Scientist: How can a small protein grip a surface where exposed aromatic and aliphatic groups lie among charged side chains that prefer water? That is the problem posed by this site on 4-carboxymuconolactone decarboxylase from Bacillota.

The target sequence is: MTNERYERGWEKLLEVDGDGGQRVMDSLSDIAPDLGKYIIEFTFGDIYSRDGLDLRQRELIAIASLTTQGGCEAQLNVHINAGLNVGLTAGEIVEALIQCAPYTGFPRVLNAVFEAKRIFKERHLI

The starting 90-residue minibinder is: SDIFERLAIKAIKKFFASLSEEDKEKIISVVSEFIEKGKLKSRLDRIMVLMKLKAFVKGLLNNGKEVTKELLEDAVRLFLKNKDKPSAVV

This is the structural model for those sequences.
Amino acid sequence: MTNERYERGWEKLLEVDGDGGQRVMDSLSDIAPDLGKYIIEFTFGDIYSRDGLDLRQRELIAIASLTTQGGCEAQLNVHINAGLNVGLTAGEIVEALIQCAPYTGFPRVLNAVFEAKRIFKERHLI
Amino acid sequence: SDIFERLAIKAIKKFFASLSEEDKEKIISVVSEFIEKGKLKSRLDRIMVLMKLKAFVKGLLNNGKEVTKELLEDAVRLFLKNKDKPSAVV
């Protein structure tokens, strides 16, 4: 039986990542299905479903955080795509990455810019 | 999951209702070709590729780009390339 957080989480995840949430749940189903449930309930059902910020703003923060952390290229790929899905333009995403440079430096920002470039080319935005 | 499929079908119907007949026909034609080639066998795969195409097409339109069969084919090929890879949603 599902609960309100789980259903709300799925709704938000679908908005943000489309088919990607189903792929994650499928990938985790044989080893850590509860981890998938926690992601849906907590990340999307609770955090992403809070008032105060819209999805565009939340994805900008996620992109900046993953860029600054480094070593999260797979997650950064997901969240740059999610940003586009929720209405950020390619230009807005590049500006967010540039904004990180004073605080995390050029190596992390350049890594993120080239990941964004790959995505924009795949989606035929450049 | 049953929740994903229910929500995805609703989103796909709303998306298709928002498209021109020309763009709708392009999507149907491309998806039908891949189904005929045996590349999209399961109902879940078909729903998932349509969700991918929804995001892809909305991105093109939001950035002033034209929707073409060639671009839709590229999107389906990318979906197929990645469909069995682990995904890292956080």

Colleague: All the structures and binding outcomes here come from computation rather than measurement. The binder's first helix lies against target Trp10, its third and fourth helices reach the regions around target Asp19 and His124, and its tail meets target Val24, Phe44 and Gln75. Each design is compared with its parent, the best so far.

Scientist: In the first helix, binder Leu7 rests against target Trp10 and Glu11. Can L7E be regarded as beneficial for predicted engagement?

Colleague: No, it is inconsequential, and the parent stays. Glu7 loses the tryptophan contact and sits beside the like-charged target Glu11. New contacts from binder Asn63 may compensate, though others disappear elsewhere.

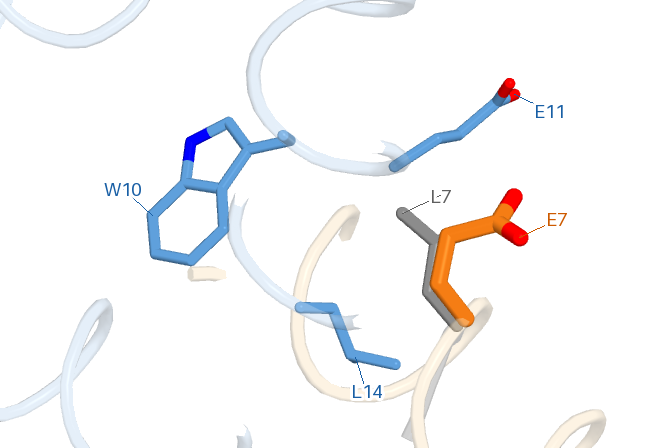
L7E is shown near target Trp10 and Glu11, with the old side chain gray, the new one orange and target residues blue. Each close-up shows one of several predicted models, with close polar atoms joined by dashes; the text goes by what most predictions agree on, which may be fewer bonds.

Scientist: Ser87, in the binder's tail, touches target Arg23. Is the target predicted to be bound less tightly after S87F?

Colleague: No, about equally tightly, so serine stays. Phenylalanine keeps that contact and reaches target Val78, but the extra nonpolar contact brings no evident benefit.

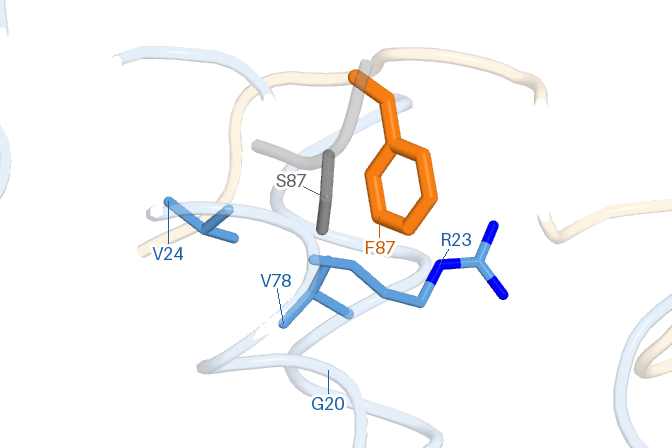
S87F is shown with target Arg23, Val24 and Val78.

Scientist: Binder Phe4 nestles among target Trp10, Leu14, Asp19 and Gln22, while binder Lys83, in the fourth helix, grazes target Arg23. In the model, do F4Y and K83A together tighten or loosen the complex?

Colleague: They loosen it, and both are dropped. Each position keeps its neighbours, but contacts elsewhere are lost, including backbone hydrogen bonds with target Arg23 and His79. Burying tyrosine's hydroxyl may be costly, although neither mutation can be blamed alone.

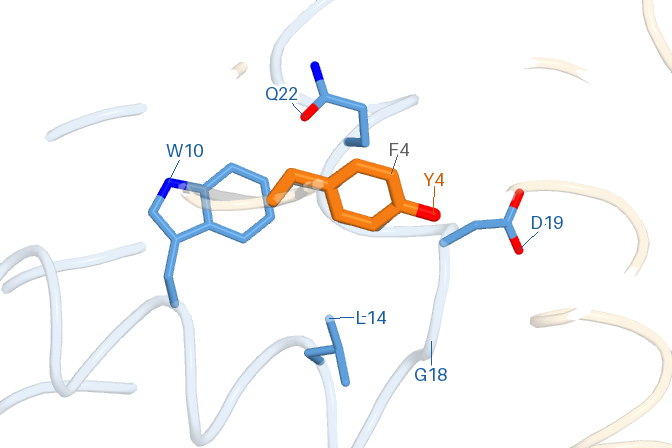
F4Y is shown with target Trp10, Leu14, Asp19 and Gln22.

Scientist: The binder's terminal Val90 touches target Gln75 and makes a backbone hydrogen bond with target His79. Does the V90S design lose predicted affinity?

Colleague: No, predicted affinity is preserved, and the parent stands. Serine only skims that region, suggesting that this valine's packing contributes little here.

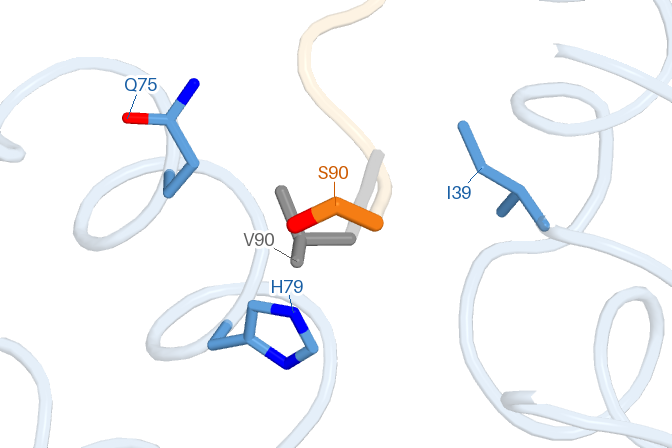
V90S is shown with target Ile39, Gln75 and His79.

Scientist: Binder Leu44, in the third helix, meets target Gln22, and the tail's Val89 meets target Val24 and Phe44. Can L44T with V89S be considered beneficial in the model?

Colleague: No, the pair is inconsequential and is not kept. Thr44 has no stable partner, and Ser89 makes only glancing contact. New hydrogen bonds from binder Ser1 and Asn63 might offset the lost packing.

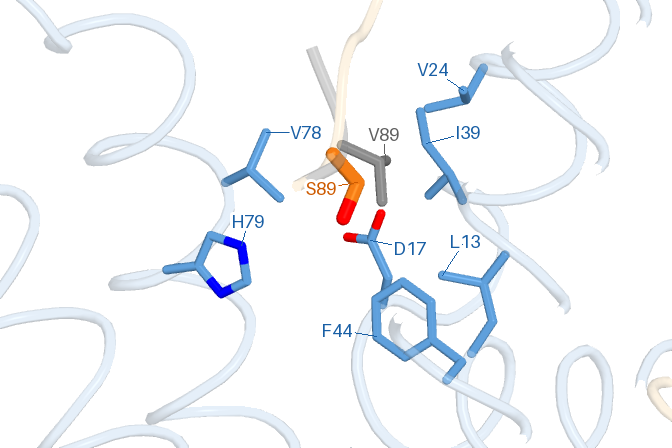
V89S is shown with target Asp17, Val24, Phe44 and Val78.

Scientist: V89A alone shortens that same binder valine beside target Val24 and Phe44. Is the target expected to be held less tightly?

Colleague: No, about equally tightly, so valine remains. Alanine just brushes target Val24, Gln75 and Val78, which suggests that close packing here is dispensable.

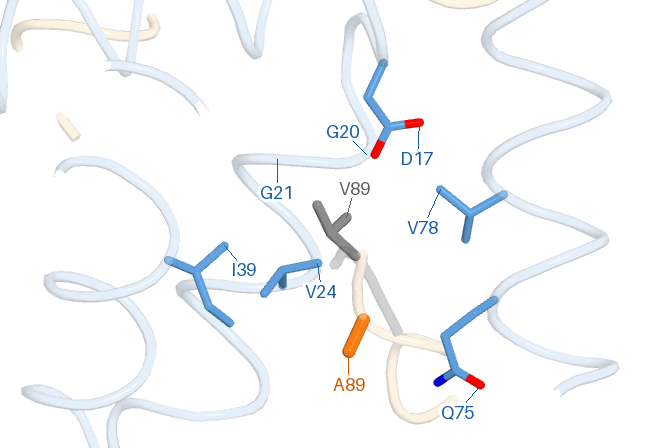
V89A is shown with target Val24, Gln75 and Val78.

Scientist: Ala8, in the binder's first helix, scarcely reaches target Leu14. Does A8S tighten or loosen the modelled complex?

Colleague: It loosens the complex and is discarded. This design cannot be placed reliably on the target, so its contacts are unknown. Serine is more polar and favors helices less than alanine, but that is only a possible explanation.

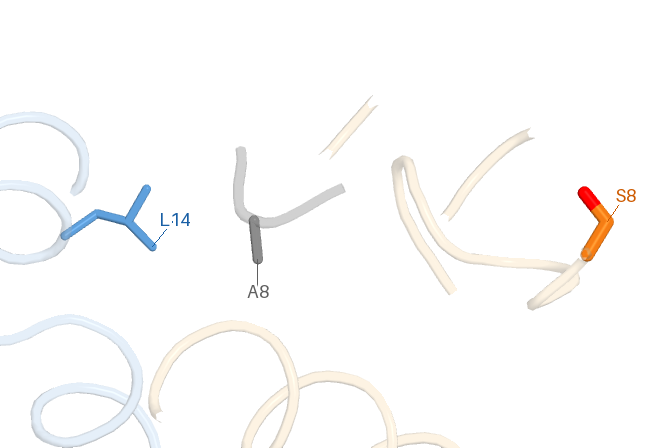
A8S is laid onto the parent's pose beside target Leu14.

Scientist: Binder Lys52, in the third helix, forms a salt bridge with target Asp19. Does the K52H design lose computed affinity?

Colleague: No, it gains computed affinity and becomes the parent. Histidine hardly touches the aspartate, which now meets binder Phe79. Binder Asn62 and Asn63 gain hydrogen bonds to the backbone of target Gly87 and Ala90, while backbone bonds with target Arg23 and His79 disappear. Perhaps this rearrangement outweighs a salt bridge that must compete with water.

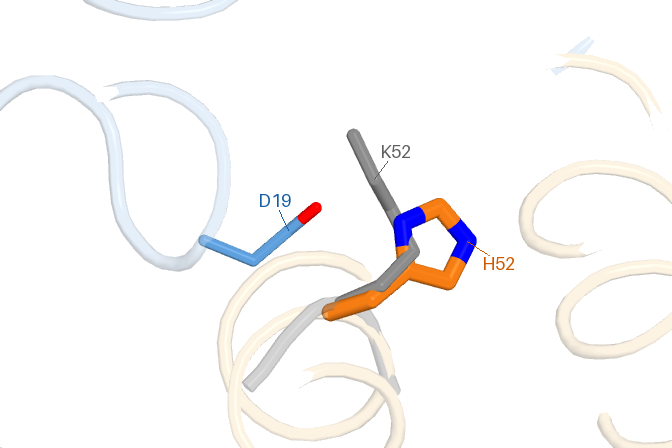
K52H is shown with target Asp19.

Scientist: Further along that helix, binder Phe56 leans on target Arg123. Can F56K be regarded as beneficial for predicted binding?

Colleague: No, it is detrimental, so phenylalanine stays. Lysine still touches the arginine, but replacing a flat, neutral ring with a positive charge probably introduces repulsion.

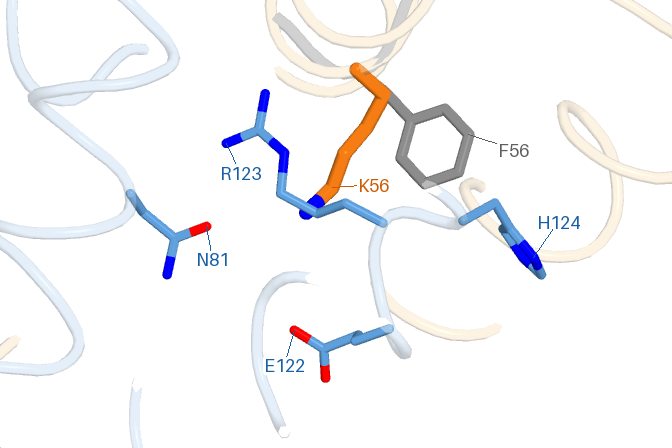
F56K is shown with target Glu122, Arg123 and His124.

Scientist: F4L replaces the binder ring lying among target Trp10, Leu14, Asp19 and Gln22. Will the target be bound less tightly in the prediction?

Colleague: Yes, less tightly, and Phe4 is retained. Leucine loses target Asp19, while binder Ser1, Ile3 and Met48 also give up contacts. The ring seems to fill this space in a way that helps seat its neighbours.

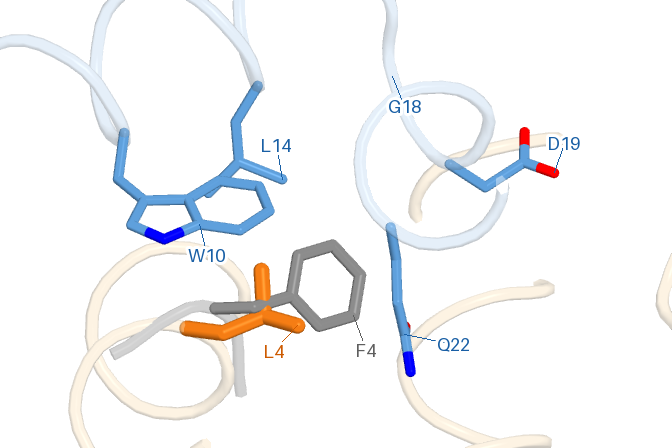
F4L is shown with target Trp10, Leu14, Asp19 and Gln22.

Scientist: In the current parent, binder Val89 touches target Asp17, Val24, Phe44 and Val78, with a backbone hydrogen bond to target His79. Does V89A tighten or loosen this modelled complex?

Colleague: Neither; its predicted strength is about unchanged, and valine stays. Alanine keeps only target Val24, and some contacts elsewhere vanish. Apparently a residue can have many neighbours without being essential.

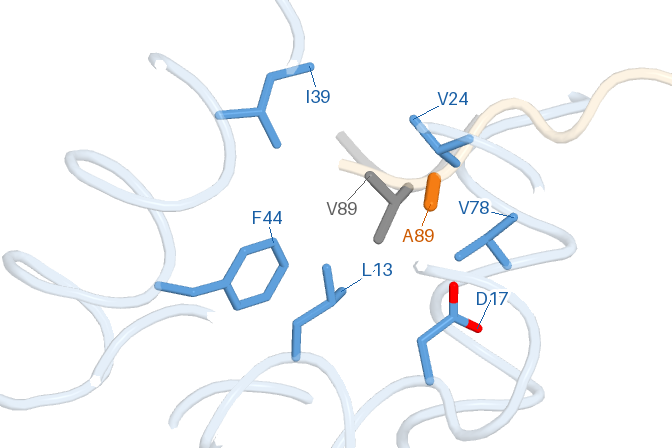
V89A is shown with target Asp17, Val24, Phe44 and Val78.

Scientist: Next door, binder Ala88 sits against target Ala74 and Gln75. Does the A88F design lose predicted affinity?

Colleague: No, predicted affinity rises, making this the parent. Phenylalanine has the same partners, and binder Val90 gains a backbone hydrogen bond with target Gln75. The larger ring may cover more surface and settle the tail.

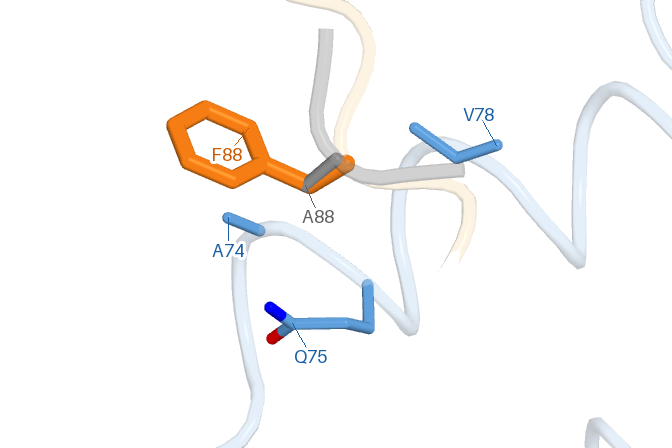
A88F is shown with target Ala74, Gln75 and Val78.

Scientist: Binder Leu71, in the fourth helix, contacts target His124. Can L71K be counted as beneficial for modelled engagement?

Colleague: Yes, it is beneficial and is carried forward. Lysine touches the same histidine, so the contacts do not explain the gain. Its hydrocarbon stem might preserve packing while its charged tip faces water.

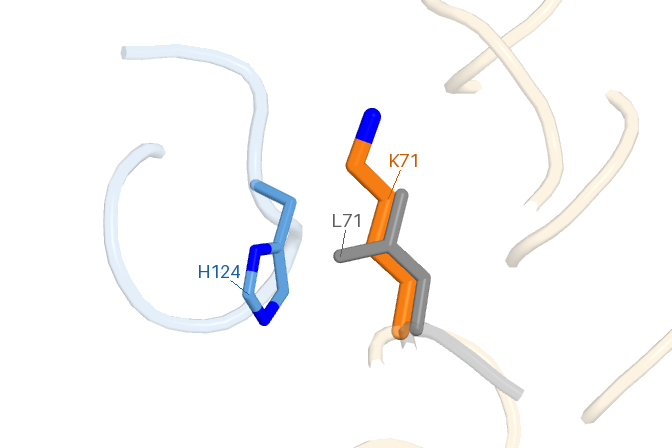
L71K is shown with target His124.

Scientist: Nearby, binder Asp74 both touches target His124 and hydrogen-bonds to it. Is the target predicted to be held less tightly after D74I?

Colleague: Yes, less tightly, so aspartate stays. Isoleucine maintains contact, but its side chain cannot accept a hydrogen bond, which probably deprives the histidine of a useful polar partner.

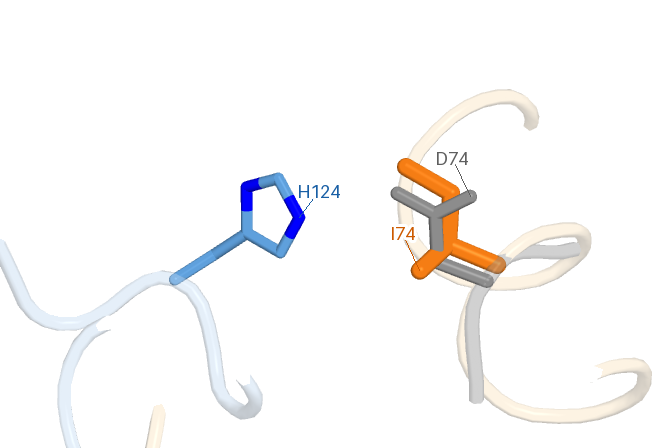
D74I is shown with target His124.

Scientist: Binder His52 only grazes target Asp19. In the model, does H52Y tighten or loosen the complex?

Colleague: Neither; it holds about as well, and histidine remains. Tyrosine makes fuller contact with the aspartate to no clear advantage. Since either ring serves, the earlier gain may reflect having a ring here, or simply removing lysine.

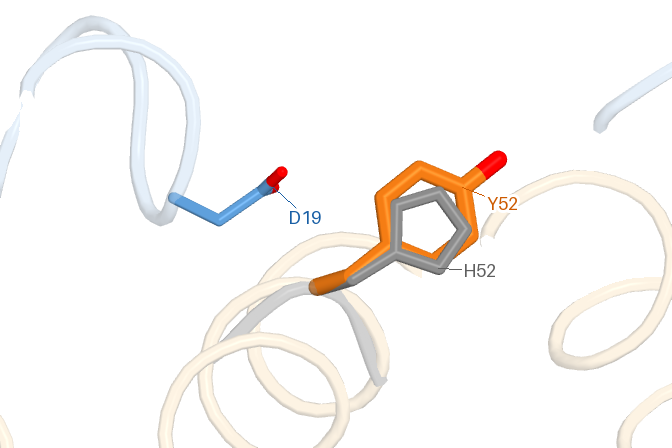
H52Y is shown with target Asp19.

Scientist: Pro86, in the binder's tail, lightly brushes target Arg23 and Ser27. Does the P86Q design lose predicted affinity?

Colleague: Yes, the predicted loss is large, and proline stays. Glutamine just reaches target Ser27. Binder Lys85 loses its backbone hydrogen bond with target Arg23, and binder Ser87 loses its hydrogen bond to target Asp17 and its contact with target Gly20. Proline restricts backbone rotation, so it probably holds those neighbours in position.

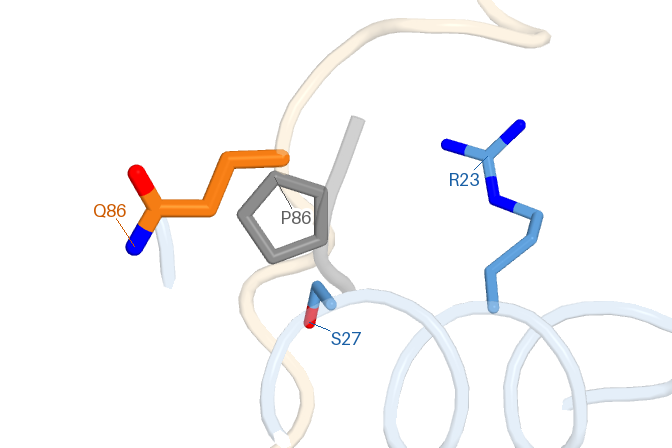
P86Q is shown with target Arg23 and Ser27.

Scientist: In the third helix, binder Met51 covers target Leu14, Gly18 and Asp19, while binder Lys54 has no consistent target partner. Can M51I with K54R be regarded as beneficial for predicted engagement?

Colleague: Yes, the pair is beneficial, and this design becomes the parent. Ile51 covers the same residues, and Arg54 forms a salt bridge with target Glu15. The charge pairing could help, as could isoleucine's lower flexibility, but their contributions cannot be separated.

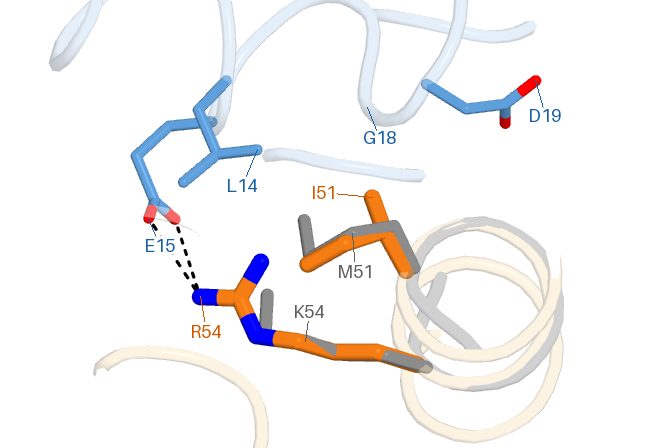
M51I and K54R are shown with target Leu14, Glu15, Gly18 and Asp19.

Scientist: On that helix, binder Leu44 contacts target Gln22, and binder Lys58 skims target Glu15 and Asn85. Is the target expected to be bound less tightly after L44M with K58M?

Colleague: No, about equally tightly, and the parent is kept. Neither methionine holds a lasting contact, and binder Asn62 loses its hydrogen bond to target Gly87. Both mutated positions appear peripheral, though opposing effects could cancel.

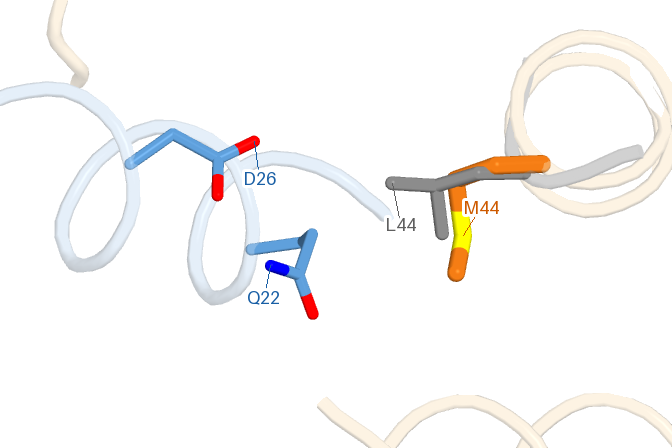
L44M is shown with target Gln22 and Asp26.

Scientist: Which design is best overall?

Colleague: The one carrying M51I, K52H, K54R, L71K and A88F. It is predicted to bind far better than the start, and its interface is modelled with confidence.

Its sequence is: SDIFERLAIKAIKKFFASLSEEDKEKIISVVSEFIEKGKLKSRLDRIMVLIHLRAFVKGLLNNGKEVTKEKLEDAVRLFLKNKDKPSFVV

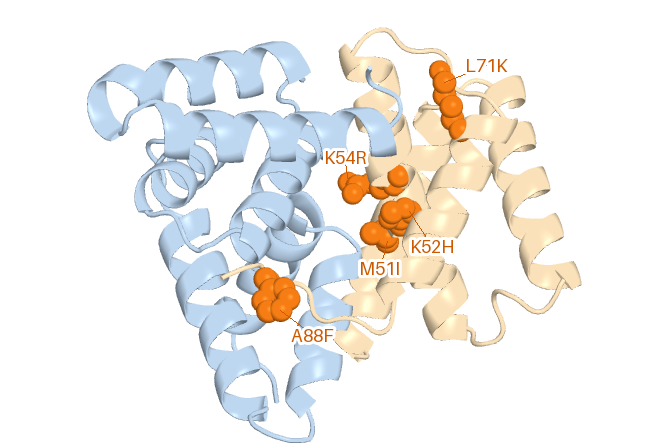
The whole final complex is shown with the target pale blue, the binder pale orange and side chains that differ from the start as orange spheres.

Scientist: What does this target want from a binder?

Colleague: In the first helix, the predictions favor binder Phe4 against target Trp10 and Leu14, with alanine kept at position 8. In the third, they favor histidine or tyrosine over lysine at 52, phenylalanine at 56 beside target Arg123, and binder Ile51 together with Arg54 facing target Leu14 and Glu15. Around target His124, they favor binder Lys71 and a hydrogen-bonding side chain such as Asp74. The tail does best with Pro86, probably for its shape, and Phe88 against target Ala74 and Gln75. Binder positions 7, 44, 58, 87, 89 and 90 tolerate the substitutions tried.

The changes to avoid in the binder, according to the predictions, are leucine at 4, F4Y combined with K83A, serine at 8, a positive charge at 56, a nonpolar replacement at 74 and, above all, glutamine in place of Pro86.